The starting design is a 92-residue minibinder against a DUF1488 family protein from Comamonas.

Target sequence: MDQMDAGATYAMSPRRVVFEYQANNEARSAAISGDALERLTGAKDLAGAQQSLEAYRAHWQEIHGLAATKHDQGQEPVVIRVGDIPAS

Starting binder: MSEREKIYRRDRREVTEILKKYRKDPKKFEKKLEERGYEASYMPEPGNRWAMLLRKGKVSFILVMDKNGNVLRDKLLSSEEPIPSKFKVLLQ

The binder's first strand pairs with a target strand, with backbone hydrogen bonds from binder A40 and Y42 to target M12 and Y10, respectively. Its second helix lies against target Y10, M12, S13, D45 and A47, its second strand meets a target helix, and its C-terminal loop reaches target G7 and V18. All structures and binding effects described here are computed, not measured.

## Mutant 1: W50F

Binder W50 packs against target A49, Q50 and L53. Relative to the starting design, W50F makes the predicted interaction weaker. F50 touches the same residues, so the smaller ring may simply cover this helical surface less fully. W50 stays.

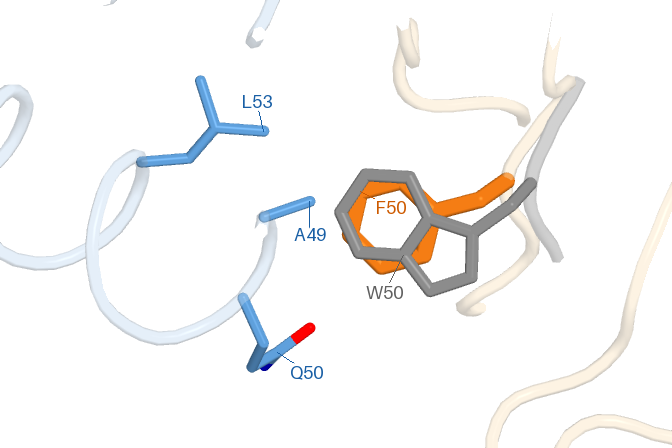
W50F beside target A49, Q50 and L53, with the old side chain gray, the new one orange and target residues blue. Throughout, dashed lines are the polar contacts of just the one model drawn; only those that persist from model to model count as bonds in the text.

## Mutant 2: P26S+E30T

Binder P26 rests on target A47, while E30 hydrogen-bonds to target Y10 and packs against Y10 and M12. With P26S+E30T in place, predicted binding is much weaker. No reliable pose emerges. Threonine may be too short to replace glutamate, but losing proline could also matter. Neither mutation is kept.

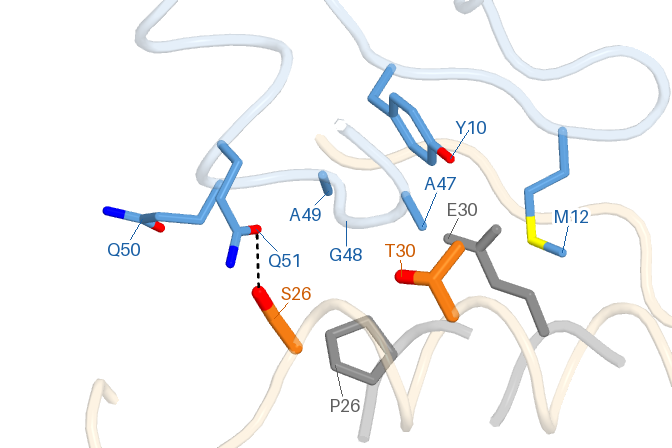
P26S+E30T near target Y10, M12 and A47.

## Mutant 3: E45L+K86Q

Binder E45 has no lasting target contact, and K86 lies against target G7. For the binder carrying E45L+K86Q, modelled association is favored over the starting design. L45 also stays clear of the target, while position 86 gains a backbone hydrogen bond to target T9. That bond may help, though the two mutations cannot be separated. This becomes the working design.

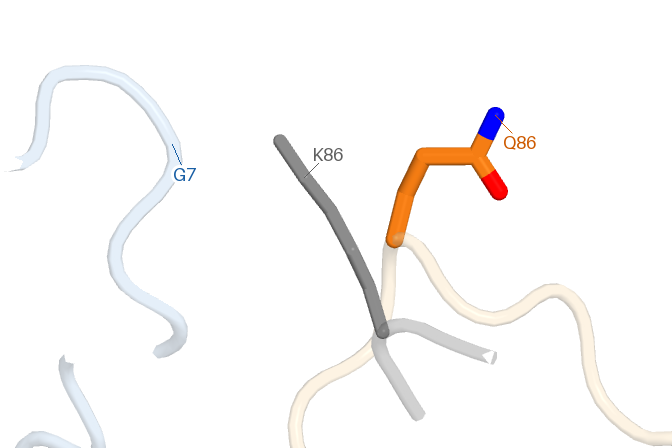
K86Q beside target G7.

## Mutant 4: S41V+M43A

Binder S41 grazes target T9, Y10 and A11, and M43 grazes T9. With S41V+M43A, the binder is predicted to bind better. The contacts remain marginal and do not explain the gain, although valine's preference for strands might steady the pairing. Both mutations join the working design.

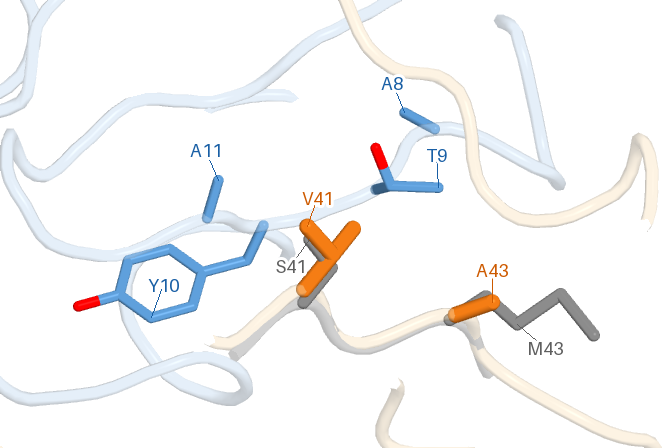
S41V+M43A along target A8, T9, Y10 and A11.

## Mutant 5: R12K+Q86R

Binder R12 makes no persistent target contact, and Q86 now only brushes target G7 and T9. R12K+Q86R tends to leave predicted binding unchanged. K12 remains uninvolved, while R86 forms salt bridges with target D5 and E20, hydrogen-bonds to the G7 backbone and packs on T9. The cost of desolvating and ordering arginine may offset these contacts. The working design stands.

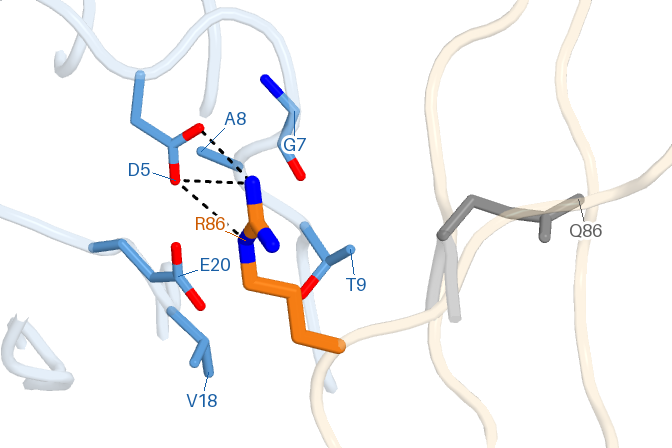
Q86R near target D5, G7, T9 and E20, with the old binder overlaid on the new pose.

## Mutant 6: L33F+V41R

Binder L33 packs on target M12, and V41 skims target T9 through A11. Relative to the working design, L33F+V41R makes the computed interaction far weaker. R41 packs on target A11, but F33 hardly reaches M12, and binder K27 and E34 lose their packing on target D45 and S13. The added bulk may displace the binder's second helix. Both mutations are dropped.

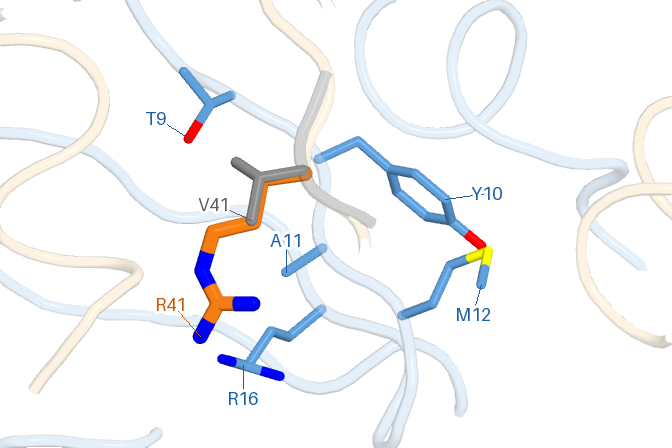
V41R beside target T9, Y10, A11 and M12.

## Mutant 7: E34K+Y42E

Binder E34 packs on target M12 and S13 and hydrogen-bonds to S13, while Y42 lies against target Y10 and A49. With E34K+Y42E, predicted binding is weaker than for the working design. K34 only grazes target S13. E42 keeps the backbone bond to target Y10 but no longer packs on it. Losing either the hydrogen-bond acceptor or the aromatic ring could be responsible, and neither mutation is retained.

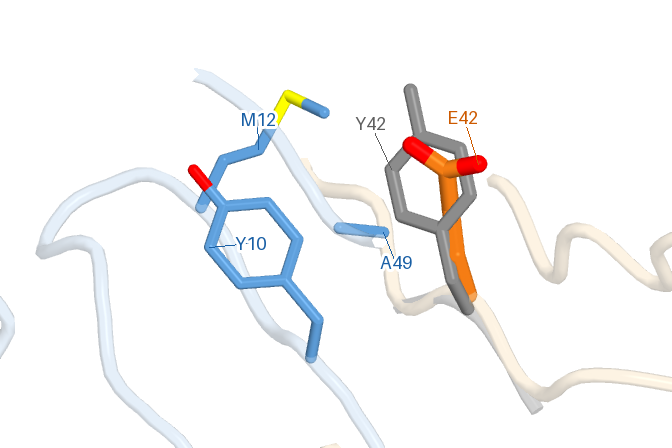
Y42E near target Y10, M12 and A49.

## Mutant 8: E34A+A43E

Binder E34 engages target M12 and S13, whereas A43 scarcely meets target T9. For E34A+A43E, modelled association is strongly disfavored relative to the working design. A34 loses the hydrogen bond and most of the packing, while E43 packs on target T9. A shortened side chain at 34 and a charge beside the paired strands may both be costly. The pair is discarded.

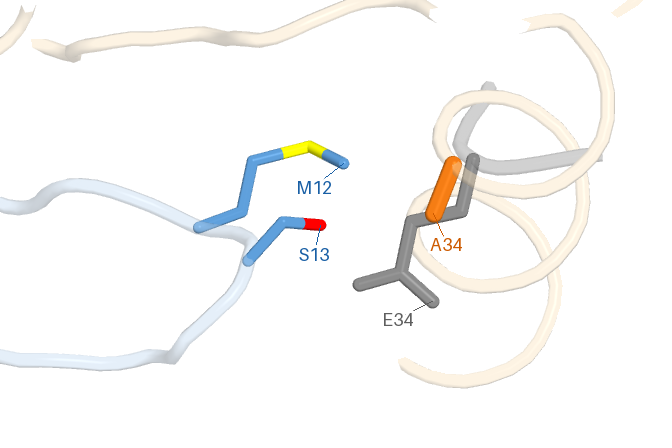
E34A beside target M12 and S13.

## Mutant 9: E34H+W50T

Binder E34 contacts target M12 and S13, and W50 covers target A49, Q50 and L53. With E34H+W50T, the binder is expected to bind worse. H34 preserves a hydrogen bond to target S13 without the packing, and T50 loses hold of the target helix. Reduced nonpolar contact is a likely cause, consistent with W50F. The working design is unchanged.

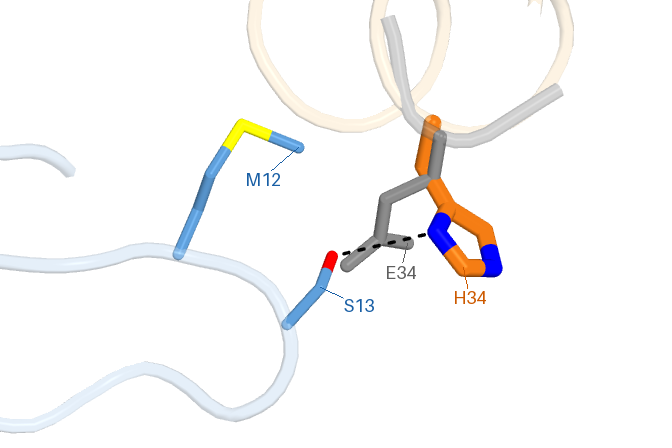
E34H beside target M12 and S13.

## Mutant 10: E30M+L90F

Binder E30 hydrogen-bonds to target Y10, and L90 packs on target V18, A30 and P77. E30M+L90F greatly worsens predicted binding, and the binder cannot be placed with confidence. Methionine cannot reproduce the carboxylate's hydrogen bond. Both mutants lacking E30 lose their pose, which implicates it, although each carries a second change. Neither mutation is adopted.

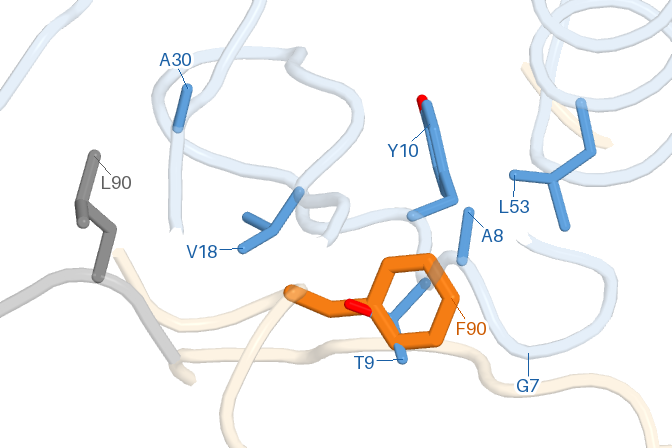
L90F near target V18 and A30, with the mutant overlaid on the earlier pose.

## Mutant 11: L90Y

Binder L90 sits against target V18, A30 and P77. Relative to the working design, L90Y makes the predicted interaction stronger. Y90 itself has no stable target contact. Instead, binder P44 packs on target G7, K88 packs on target A8, and F87 gains a backbone hydrogen bond to target T9. The benefit therefore seems indirect, arising from a rearranged C-terminal loop. L90Y is carried forward.

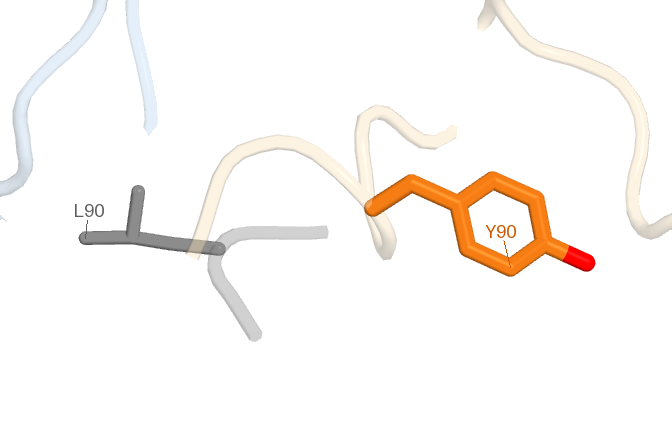
L90Y with the old binder overlaid on the new pose and no target residue close enough to draw.

## Mutant 12: A40S+V41F

Binder A40 packs on target M12 and pairs with its backbone, while V41 lightly touches target T9 through A11. With A40S+V41F, computed binding is weaker than for the working design. F41 packs on target T9 and A11, and S40 keeps the backbone bond, but binder S40 and L33 no longer pack on M12. A polar hydroxyl may suit that methionine poorly, or the ring may shift the strand. Both are set aside.

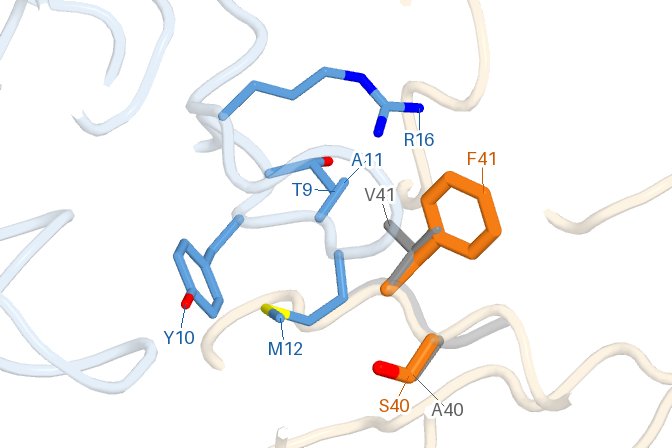
A40S+V41F along target T9, Y10, A11 and M12.

## Mutant 13: K88F+L91N

Binder K88 forms salt bridges with target D5 and E20 and packs on A8, T9 and V18. Binder L91 packs on target E20 and S29, with a backbone hydrogen bond to S29. For K88F+L91N, predicted association is disfavored relative to the working design. F88 disengages, N91 retains only a hydrogen bond to target S29, and binder F87 loses its bond to target T9. The loop probably loses its anchoring, and the pair is not kept.

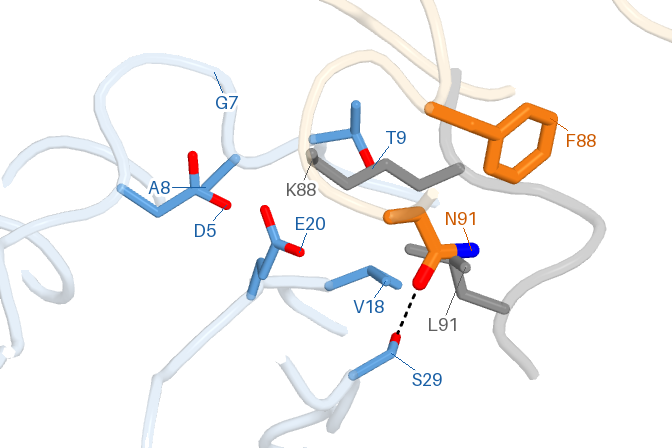
K88F+L91N near target D5, V18, E20 and S29.

## Mutant 14: K88F

Binder K88 bridges target D5 and E20. With K88F alone, the binder is predicted to bind worse. F88 again finds no lasting contact, and binder F87 and L91 lose their bond to target T9 and packing on S29, respectively. New packing by binder V89 on target V18 and S29 apparently cannot replace a positive charge beside two acids. K88 stays.

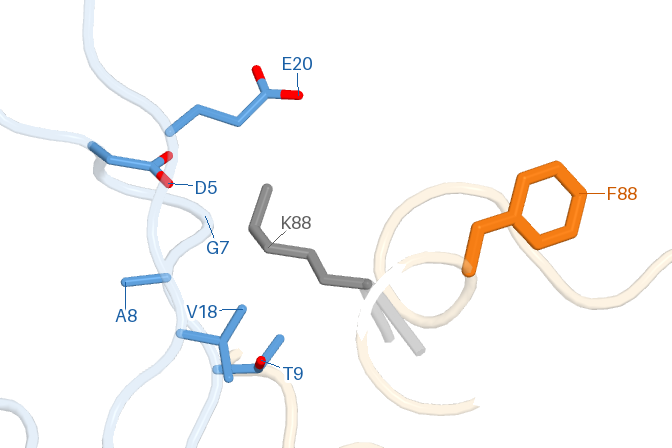
K88F near target D5, T9, V18 and E20.

## Mutant 15: F87S

Binder F87 makes a backbone hydrogen bond to target T9. F87S tends to worsen modelled binding. S87 loses the bond, and binder K88 no longer packs on target A8 and T9. Because serine offers the same backbone groups, the ring probably helps by holding the loop in shape. F87 is retained.

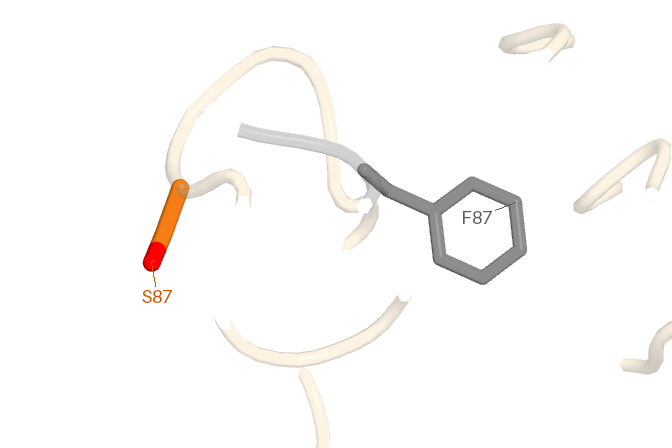
F87S with the old binder overlaid on the new pose and no target residue close enough to draw.

## Mutant 16: Q86M+K88E

Binder Q86 brushes target G7 and T9, while K88 pairs with target D5 and E20. Relative to the working design, Q86M+K88E makes the predicted interaction weaker. Neither new residue holds a target contact, and binder F87 loses its bond to target T9. The target's acids probably repel E88, though M86 may contribute. Neither mutation is kept.

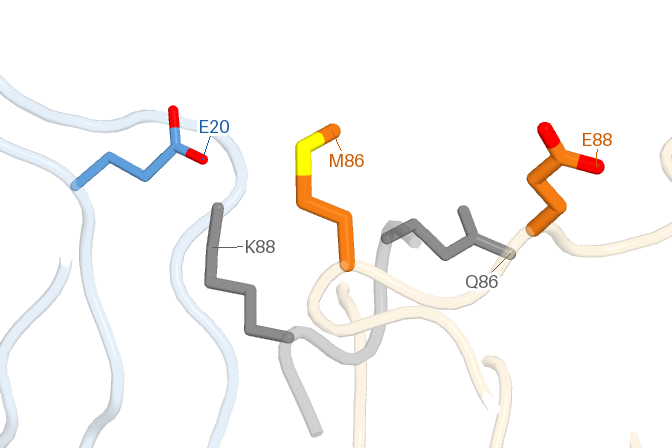
Q86M+K88E near target E20, with the old binder overlaid on the new pose.

## Final design and target preferences

The best design is mutant 11, which carries S41V+M43A+E45L+K86Q+L90Y. Its interface is modelled with confidence, and it is predicted to bind far better than the start.

Final binder: MSEREKIYRRDRREVTEILKKYRKDPKKFEKKLEERGYEAVYAPLPGNRWAMLLRKGKVSFILVMDKNGNVLRDKLLSSEEPIPSQFKVYLQ

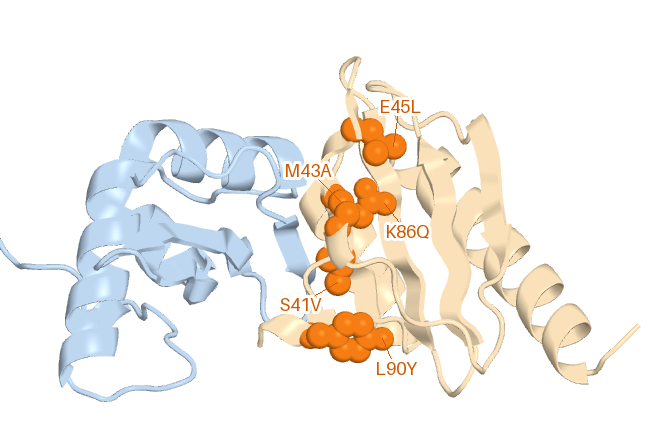
The final complex, with the target pale blue, the binder pale orange and side chains that differ from the start as orange spheres.

The predictions favor a binder strand paired with target Y10 and M12, with alanine at 40, tyrosine at 42 and compact side chains at 41 and 43. On the binder's helix, they favor leucine at 33 against target M12 and glutamates at 30 and 34, hydrogen-bonding to target Y10 and S13. These preferences come from paired mutations, so individual contributions remain uncertain.

Single mutations give firmer support for tryptophan at 50 over the target helix, lysine at 88 beside target D5 and E20, and phenylalanine at 87 and tyrosine at 90, which seem to shape the loop. The predictions disfavor shrinking binder residue 50 or removing the positive charge at 88 and, less certainly, replacing either helix glutamate or putting bulk or charge at 41 and 43.